The target, a catechol 2,3-dioxygenase-like lactoylglutathione lyase family enzyme from Actinomycetota: MNVTHVGLPVRDAERSVAFYASHFGFDPATATTHDDGTVIVRNRDAFDLALHPDAGVAAPLHPFLHVGFRLTDADAVRAVLADLRAAGAEIVEEWDEPGYVALKCADPDGHRVEVYWEP

The starting binder, a nanobody of 119 residues: EVQLVESGGGLVQAGGSLRLSCAASGFTFSRSAMYWYRQAPGKQRVVVASITAQGSTTYSNSVKGRFTISRDNAKNTVYLQMNSLKPEDTAVYYCARPKRDGSRGRLHWGQGTQVTVSS

This is the structural model for those sequences.
């Protein structure tokens, strides 16, 4: 069986869709809104992000809690880092070493997202 | 080689204060998140506070409002200011940082510093 989705409580689902679409390859044209206000958006690998509106969200729940995206080359990770910096995203940590290039950032609600490369 | 060396622990009466320091080397400190964990007698290590590369902080509920994590990137040092100490804060306090491959990795740990709070 495969992991097919993750659910995140968010203060503003439209803002979250824009963030994940701009930086993490989610397609805003796939976004669907459900009866409880949850917005589900999909990436190229058919992985769903379920964004549940909650004005009281407090994230991260734990500093280790995160989702990660693996990229196929180190320069692609460096480009994502540069793009997130230019957009003013909070950078939690970053690595740039032989055999490992990675970043971890916070989304608009404080949920942590990692992007990395390793051979 | 990553090294983390804690100092500043000791015996203190309830209501007192201590400041812990963690001297870091072997990595680009300014690009790393840093953590304080503690281990009370007979318990597992648990996170107490975290600080991102950009200075954003998190705290466990048990210490929020009493403890302050901070960093000095010029000195490669992370601090934990502990105020209003209680006997339940008695623990070995560990400085930690993420290992590479953070989504599957472990933490680098210091050797720890003992904090004992007498009633």
């Amino acid at each position: 069986m495969n992991v097919t989705h993750v659910g995140l409580p968010v203060r503003d689902a439209e803002r979250s869709v824009a963030f994940y679409a701009s930086h993490f390859g989610f397609d805003p044209a796939t976004a669907t809104t459900h009866d409880d206000g949850t917005v589900i958006v999909r990436n190229r690998d058919a992985f769903d992000l379920a964004l549940h509106p909650d004005a009281g969200v407090a994230a991260p729940l734990h500093p280790f809690l995160h989702v990660g995206f693996r990229l196929t080359d180190a320069d692609a990770v460096r480009a994502v880092l540069a793009d997130l910096r230019a957009a003013g995203a909070e950078i939690v940590e970053e690595w740039d070493e032989p055999g490992y290039v990675a970043l971890k950032c916070a989304d608009p609600d404080g949920h942590r997202v990692e992007v990395y490369w390793e051979p | 080689e990553v090294q983390l060396v804690e100092s500043g622990g000791g015996l203190v009466q309830a209501g007192g204060s201590l400041r812990l320091s963690c001297a870091a080397s072997g990595f680009t400190f300014s690009r790393s998140a840093m953590y304080w964990y503690r281990q009370a007698p007979g318990k597992q290590r648990v996170v107490v506070a975290s600080i991102t590369a950009q200075g954003s902080t998190t705290y466990s509920n048990s210490v929020k409002g009493r403890f302050t994590i901070s960093r000095d990137n010029a000195k490669n040092t992370v601090y934990l200011q502990m105020n209003s100490l209680k006997p339940e804060d008695t623990a070995v306090y560990y400085c930690a940082r993420p290992k590479r491959d953070g989504s599957r990795g472990r933490l680098h740990w210091g050797q720890g510093t003992q904090v004992t709070v007498s009633s």

The site combines target strands, including Val92 to Trp95, with loop residues such as Pro60, Pro63, Phe64 and Glu90. It is rich in glutamates, interspersed with nonpolar and basic side chains. The nanobody meets it with all three binding loops, CDR1, CDR2 and CDR3, and with framework residue Val47. Numbering runs sequentially along each chain and follows no antibody scheme.

All structures and effects on binding described here are computed predictions, not laboratory measurements. Each candidate is built from, and compared with, the best design so far, called the reference.

## Positions 100 and 105

How would Arg100Lys and Gly105Glu change the binder's engagement with the target? They strengthen predicted engagement, and both enter the reference.

In CDR3, Lys100 keeps the arginine's packing against target Trp95 and Tyr100, but trades links to target Glu97, Pro98 and Gly99 for salt bridges with Glu93 and Glu114. Where glycine only grazed target Phe64, Glu105 rests against it, hydrogen-bonds to target His66 and pairs with target Lys104. Each new charge also lies near a like charge, but the pair seems to suit this mixed patch. Their separate contributions are unknown.

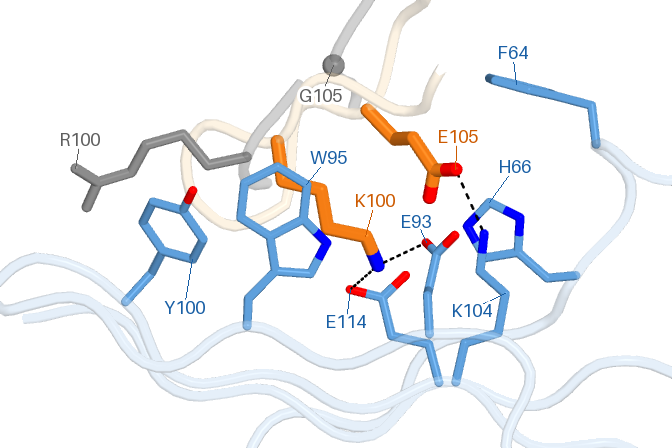
Arg100Lys and Gly105Glu, with old side chains gray, new ones orange, and target residues including Phe64, Glu93, Lys104 and Glu114 blue. Dashes in these pictures mark polar contacts in a single prediction; the text counts only contacts that most of the models share.

## Positions 58 and 105

Suppose someone swaps in Thr58Asn and Glu105Ala. Would that be an upgrade for binding? No, it is predicted to be a large downgrade.

The candidate has no reliable pose, so only the old contacts offer clues. Binder Thr58 lies against target Pro60, and alanine cannot reproduce Glu105's salt bridge to target Lys104. Either change could be responsible.

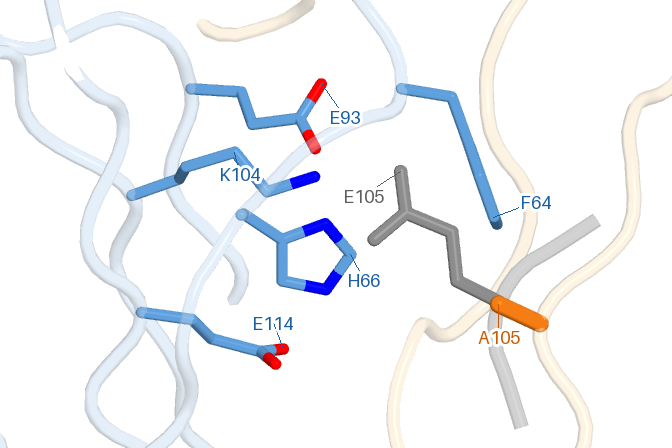
Glu105Ala, with target Phe64, His66 and Lys104.

## Position 102

Would dropping Gly102Tyr from the panel mean missing a better binder? No, predicted binding declines sharply.

The CDR3 glycine makes only glancing contact, whereas tyrosine leans on target Tyr116. However, binder Lys100 loses its salt bridges to target Glu93 and Glu114. The ring probably rearranges the loop, gaining one contact at the expense of more valuable ones.

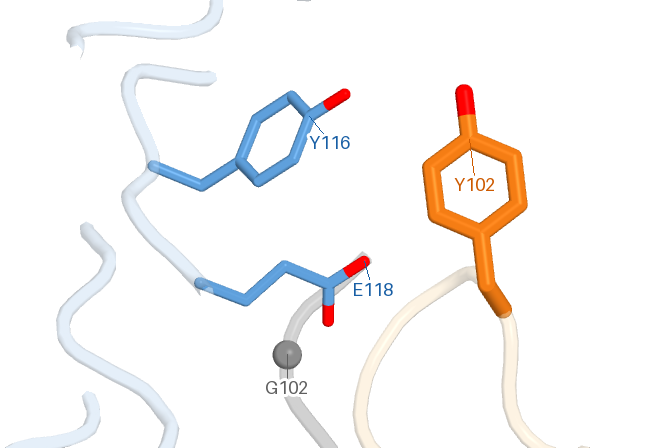
Gly102Tyr beside target Tyr116 and Glu118, with the old binder laid onto the new pose.

## Positions 56 and 106

Do Ser56Thr and Arg106Val raise binding? They don't; predicted binding is about flat, and neither is kept.

In CDR2, threonine preserves serine's hydrogen bond to target Glu90. In CDR3, Arg106 only brushes target Phe64, and valine finds no lasting contact. Binder Ser103 gains a backbone hydrogen bond to target Glu118 while binder Lys100 loses its bridge to target Glu93, changes that may offset each other.

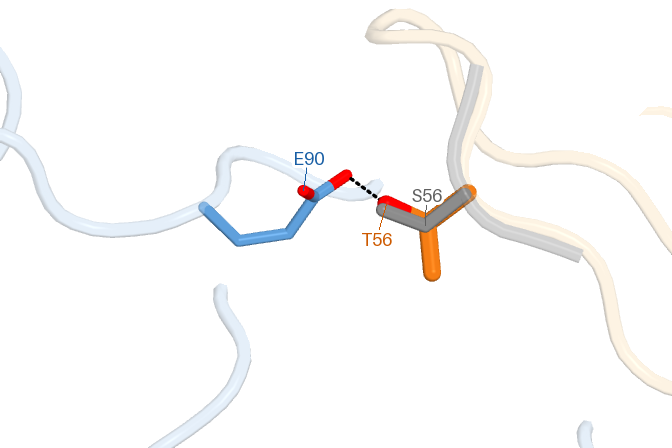
Ser56Thr beside target Glu90.

## Position 58

What would Thr58Ala do to engagement with the target? It weakens predicted engagement.

This CDR2 threonine sits against target Pro60, and the shorter alanine loses that contact. Binder Ser103 again gains a backbone hydrogen bond to target Glu118, apparently too little to make up for the missing packing.

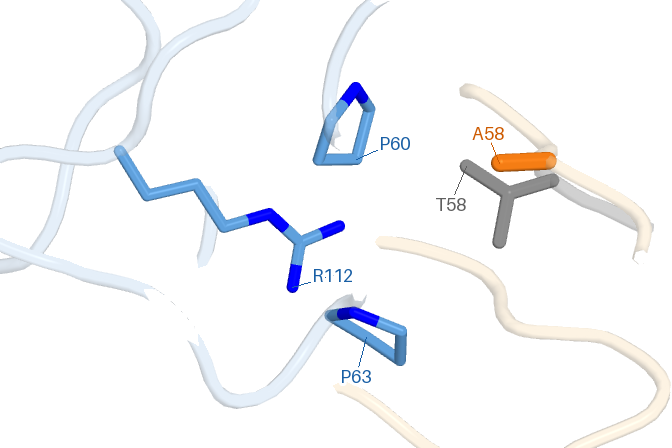
Thr58Ala, with target Pro60, Pro63 and Arg112.

## Position 33

Suppose Ala33Trp goes in. Is that an upgrade? No, the prediction is a severe downgrade.

The CDR1 alanine lightly touches target Val92 and Glu93, and with tryptophan no dependable binding arrangement emerges. Light contact need not mean spare room: so close to the target strand, a large ring probably cannot fit.

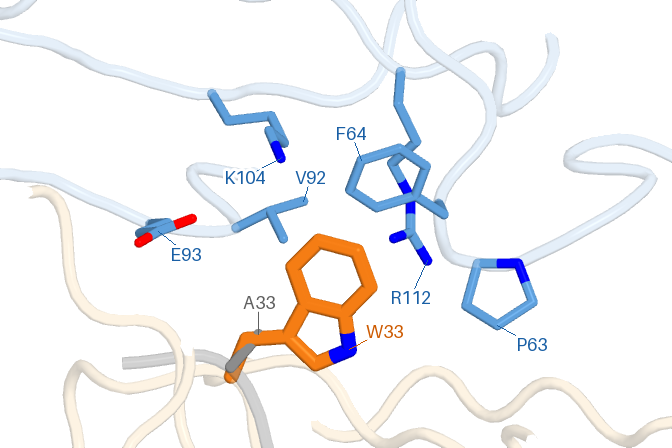
Ala33Trp, with target Pro63, Val92, Glu93 and Arg112.

## Positions 50 and 105

If we set aside Ser50Tyr with Glu105Ile, would we overlook a better binder? No, computed binding falls steeply.

In the reference, binder Ser50 meets target Pro63 and binder Glu105 pairs with target Lys104. Tyrosine may crowd the first contact, and isoleucine removes the charge needed for the second. The candidate cannot be placed with confidence, so the cause stays open.

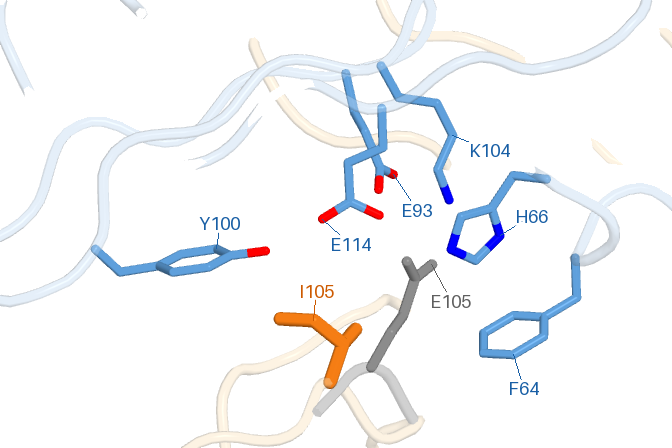
Glu105Ile, with target Phe64, His66 and Lys104.

## Positions 31 and 56

Do Arg31Met and Ser56Tyr raise binding? They don't; they are predicted to lower it greatly.

Methionine cannot keep the salt bridge from CDR1 Arg31 to target Glu94, and tyrosine puts a bulky ring where binder Ser56 hydrogen-bonds to target Glu90. There is no trustworthy pose to show which matters more.

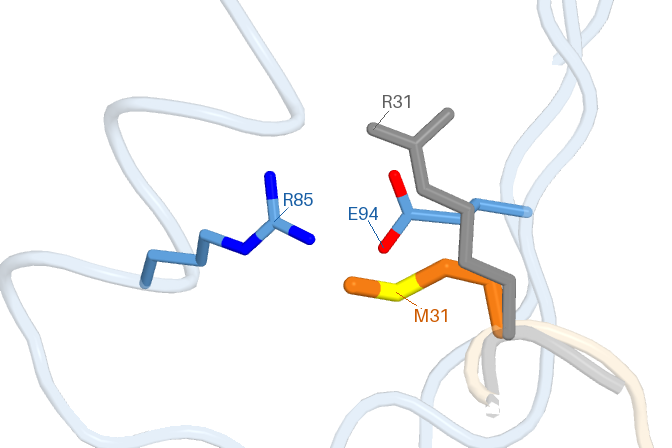
Arg31Met, with target Arg85 and Glu94.

## Positions 31 and 56 again

How would Arg31Lys and Ser56Gly alter engagement? They strengthen it in the prediction, and both join the reference.

Lys31 keeps the packing and backbone hydrogen bond with target Glu94 but gives up the salt bridge, which therefore looks dispensable. Gly56 bonds to target Glu90 through its backbone. Binder Thr52 now also presses against that glutamate, and binder Ser103 gains a backbone bond to target Glu118. Glycine may let CDR2 settle closer, though neither substitution can be credited alone.

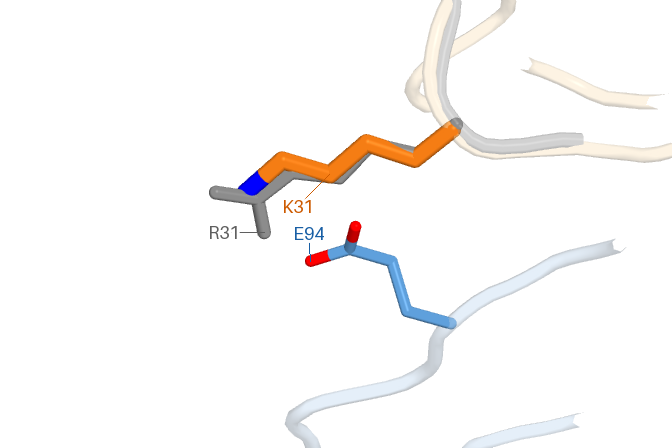
Arg31Lys beside target Glu94.

## Position 54

Suppose someone introduces Gln54Thr. Would that be an upgrade? Yes, it is a predicted upgrade, and the candidate becomes the reference.

Like glutamine, this CDR2 threonine lies against target Ile91 and hydrogen-bonds to its backbone. New backbone-to-backbone bonds also join binder Thr54 and Ala53 to target Ile91, and binder Ala33 to target Val92. Threonine branches close to the main chain and favors extended conformations, which may help align the loop with the target strand.

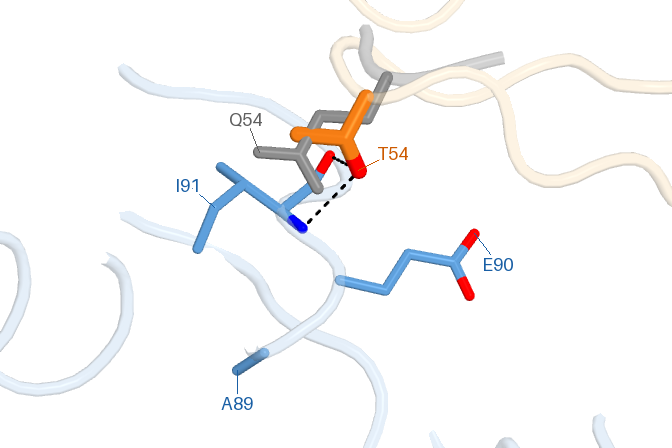
Gln54Thr, with target Ala89, Glu90 and Ile91.

## Positions 100 and 102

Would leaving out Lys100Phe with Gly102His cost us a better binder? No, modelled binding is far weaker.

Phenylalanine keeps contact with target Tyr100 but loses lysine's packing with target Trp95 and its bridge to Glu114. Histidine, like glycine, only skims target Glu118. Binder Pro98 and Ser103 also lose packing with target Trp95 and Tyr116, respectively, suggesting that the pair unsettles much of CDR3.

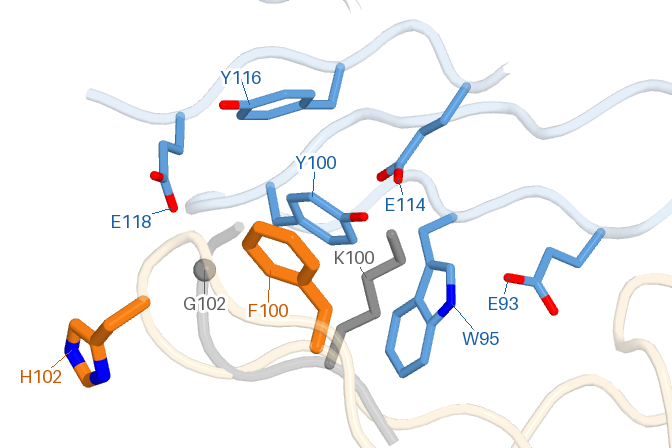
Lys100Phe and Gly102His, with target Trp95, Tyr100, Glu114 and Glu118.

## Positions 53 and 103

Do Ala53Lys and Ser103Lys increase binding? They don't; predicted binding drops a long way.

Lys53 gains a salt bridge to target Glu94, but approaches the positive target Arg85 and loses the backbone bond to Ile91. Lys103 gives up serine's packing with target Tyr116 and hydrogen bonds to Glu118. Binder Ala33 and Ser50 lose hydrogen bonds too. The new charge pair apparently cannot repay so much lost fit.

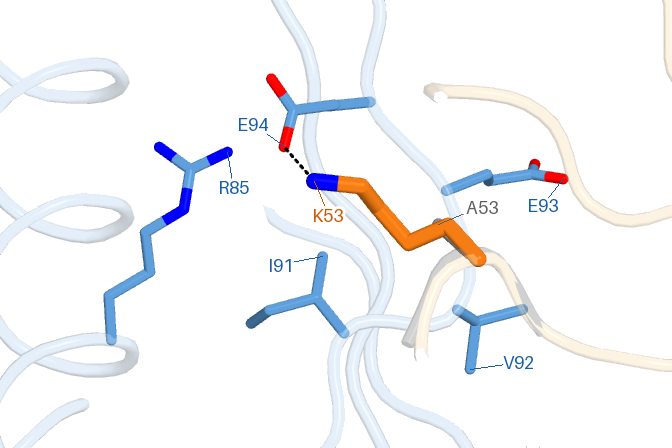
Ala53Lys, with target Arg85, Ile91, Val92 and Glu94.

## Position 35

How would Tyr35Asp affect the binder's hold on the target? It is predicted to weaken it greatly.

The CDR1 tyrosine rests on target Pro63, a favorable pairing of aromatic ring and proline, whereas aspartate makes no stable contact. Binder Ser50 also loses its hydrogen bond to target Arg112, and binder Ser103 its packing with target Tyr116. The ring may therefore support the interface beyond its own contact.

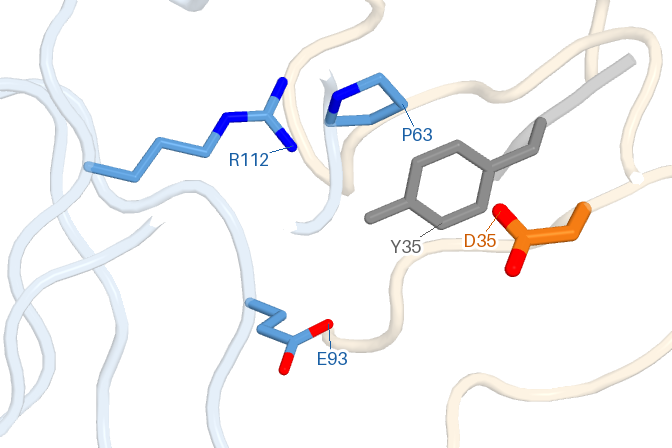
Tyr35Asp, with target Pro63, Glu93 and Arg112.

## Positions 31 and 100

Suppose Lys31Arg and Lys100Tyr go in together. Is that an upgrade? No, it is a predicted downgrade.

Arg31 restores the salt bridge to target Glu94 but sits near target Arg85. The new tyrosine keeps the packing with target Trp95 and Tyr100, exchanging the bridge to target Glu114 for a hydrogen bond to Glu118. Binder Ser103 loses its backbone bond to that glutamate and its packing with target Tyr116. The CDR3 losses are a plausible cause, though the substitutions are not separated.

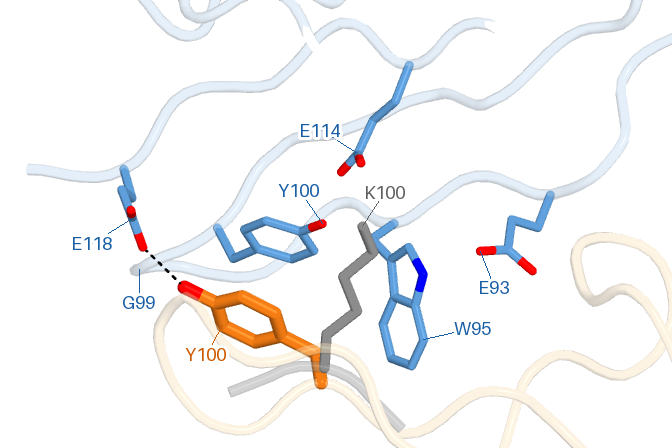
Lys100Tyr, with target Trp95, Tyr100, Glu114 and Glu118.

## Positions 52 and 56

Would passing over Thr52Trp with Gly56Arg mean missing a better binder? No, expected binding declines heavily.

Tryptophan extends to target Ala106 and Arg112, and arginine forms a salt bridge with target Glu90. Yet the original hydrogen bonds from both positions to Glu90 disappear, as do backbone bonds from binder Ala33 to target Val92 and binder Ala53 to target Ile91. The added bulk probably pries the backbones apart.

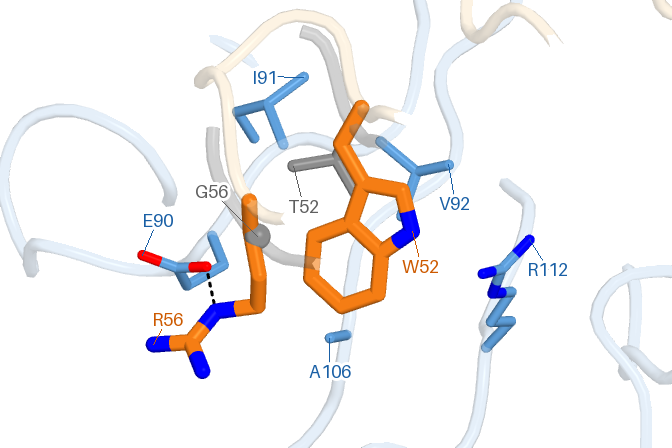
Thr52Trp and Gly56Arg, with target Glu90, Val92, Ala106 and Arg112.

## Position 52

Does Thr52Leu raise binding? It doesn't; computed binding is much lower.

This CDR2 threonine hydrogen-bonds to target Glu90 while nestling against it and Val92. Leucine is larger, lacks the hydroxyl and yields no convincing pose. Together with the tryptophan candidate, this suggests a position suited to a compact, polar side chain.

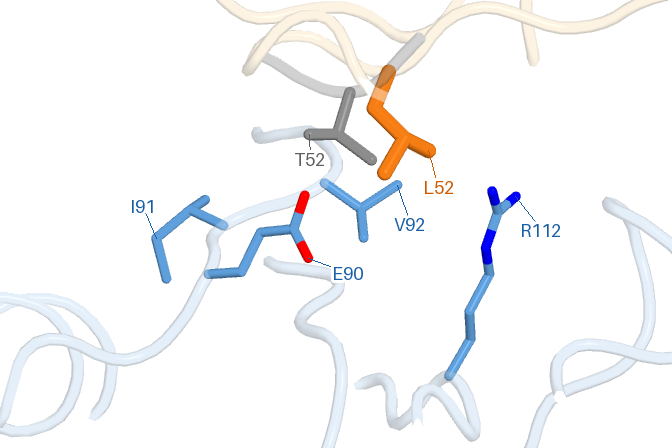
Thr52Leu, with target Glu90, Ile91, Val92 and Arg112.

## Position 50

How would Ser50Trp change engagement? It weakens modelled engagement.

Serine touches target Pro63 and hydrogen-bonds to target Arg112. Tryptophan covers both target Pro60 and Pro63 but loses that bond, while binder Tyr35 picks up one to the same arginine. Binder Thr58 loses contact with Pro60, so the ring seems to displace existing packing more than add to it.

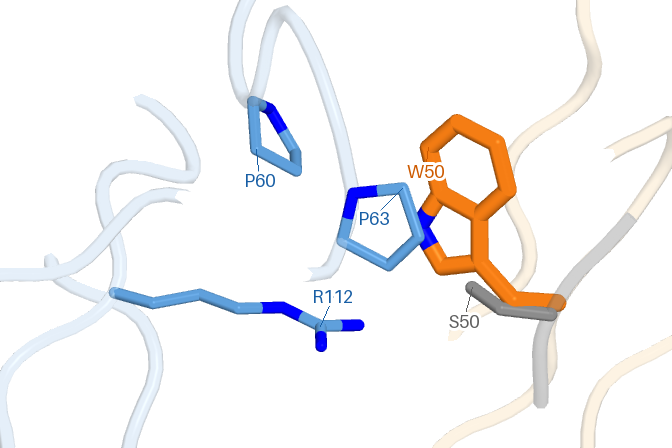
Ser50Trp, with target Pro60, Pro63 and Arg112.

## Position 53

Suppose someone swaps in Ala53Gly. Would binding benefit? No, the prediction is a downgrade.

Both residues make the same backbone bonds to target Ile91 and Val92, so the contacts do not explain the result. One possibility is that glycine's flexibility makes the bound shape of CDR2 costlier to hold.

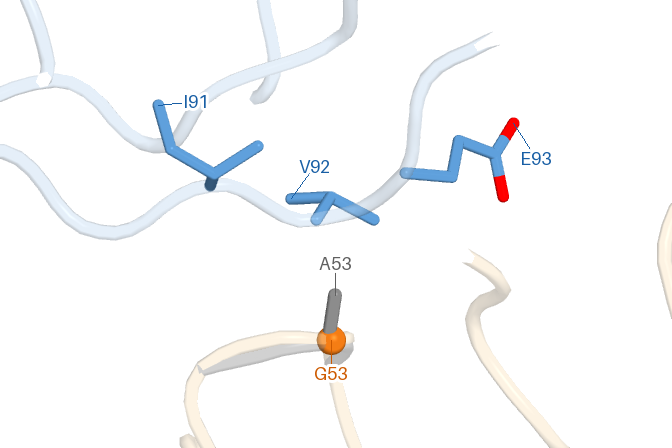
Ala53Gly, with target Ile91, Val92 and Glu93.

## Positions 32 and 102

Would omitting Ser32Asn with Gly102Arg lose us a better binder? No, predicted binding declines.

In CDR1, asparagine brushes target Glu94 as well as serine's neighbors, target Val92 and Glu93. In CDR3, arginine scarcely reaches target Glu118, much like glycine. Binder Glu105 even gains packing with target His66, so the contacts leave this decline unexplained.

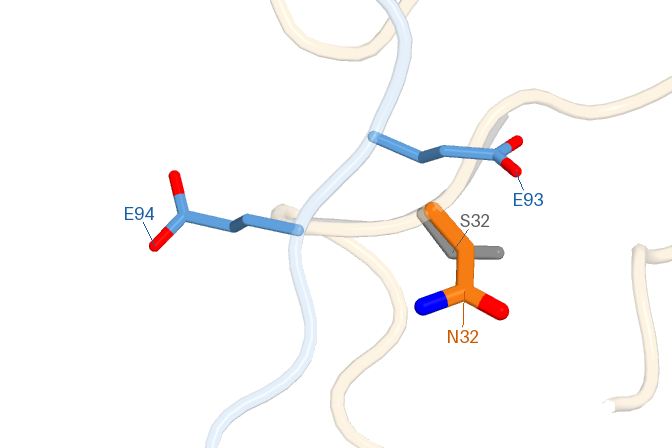
Ser32Asn, with target Glu93 and Glu94.

## What this target wants

The best design overall is the reference established by Gln54Thr: EVQLVESGGGLVQAGGSLRLSCAASGFTFSKSAMYWYRQAPGKQRVVVASITATGGTTYSNSVKGRFTISRDNAKNTVYLQMNSLKPEDTAVYYCARPKKDGSRERLHWGQGTQVTVSS

It carries Arg31Lys, Gln54Thr, Ser56Gly, Arg100Lys and Gly105Glu. Its interface is modelled with confidence, and it is predicted to bind far better than the starting nanobody.

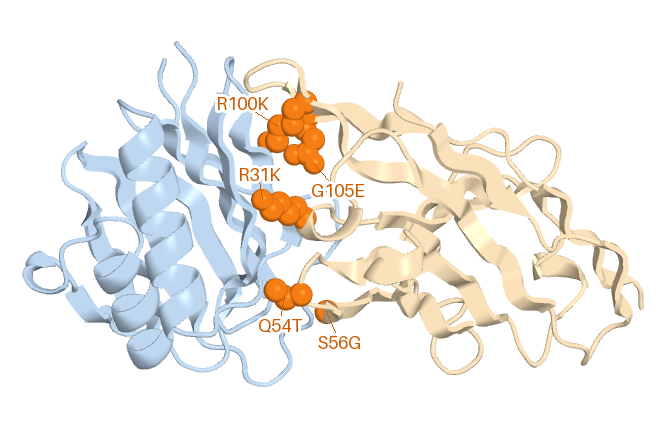
The whole final complex, with the target pale blue, the binder pale orange and the side chains that differ from the start as orange spheres.

The predictions favor a close backbone fit along target Glu90 to Glu94. Binder Lys31, Ala33, Ala53, Thr54 and Gly56 all form main-chain hydrogen bonds there, and Thr52 adds a hydrogen bond and snug packing. Apart from Lys31, these residues are compact. Smaller is not always better, however, since alanine is favored over glycine at 53.

Around target Pro60 and Pro63, the predictions favor an aromatic ring at binder position 35, a small polar serine at 50 and threonine at 58, with Val47 alongside. In CDR3 they favor complementary charges: binder Lys100 lies against target Trp95 and Tyr100 and reaches Glu114, while binder Glu105 pairs with target Lys104. Between those binder residues, Gly102 is best left in place, and Ser103 engages target Tyr116 and Glu118.

The predictions argue against bulk at binder positions 33, 50, 52 and 102, and against stripping away the packing at 35 or 58. Candidates that remove the charge at 100 or 105 also fare worse, though always alongside another substitution. On this glutamate-rich surface, an extra salt bridge appears to be a poor trade when it costs the backbone fit.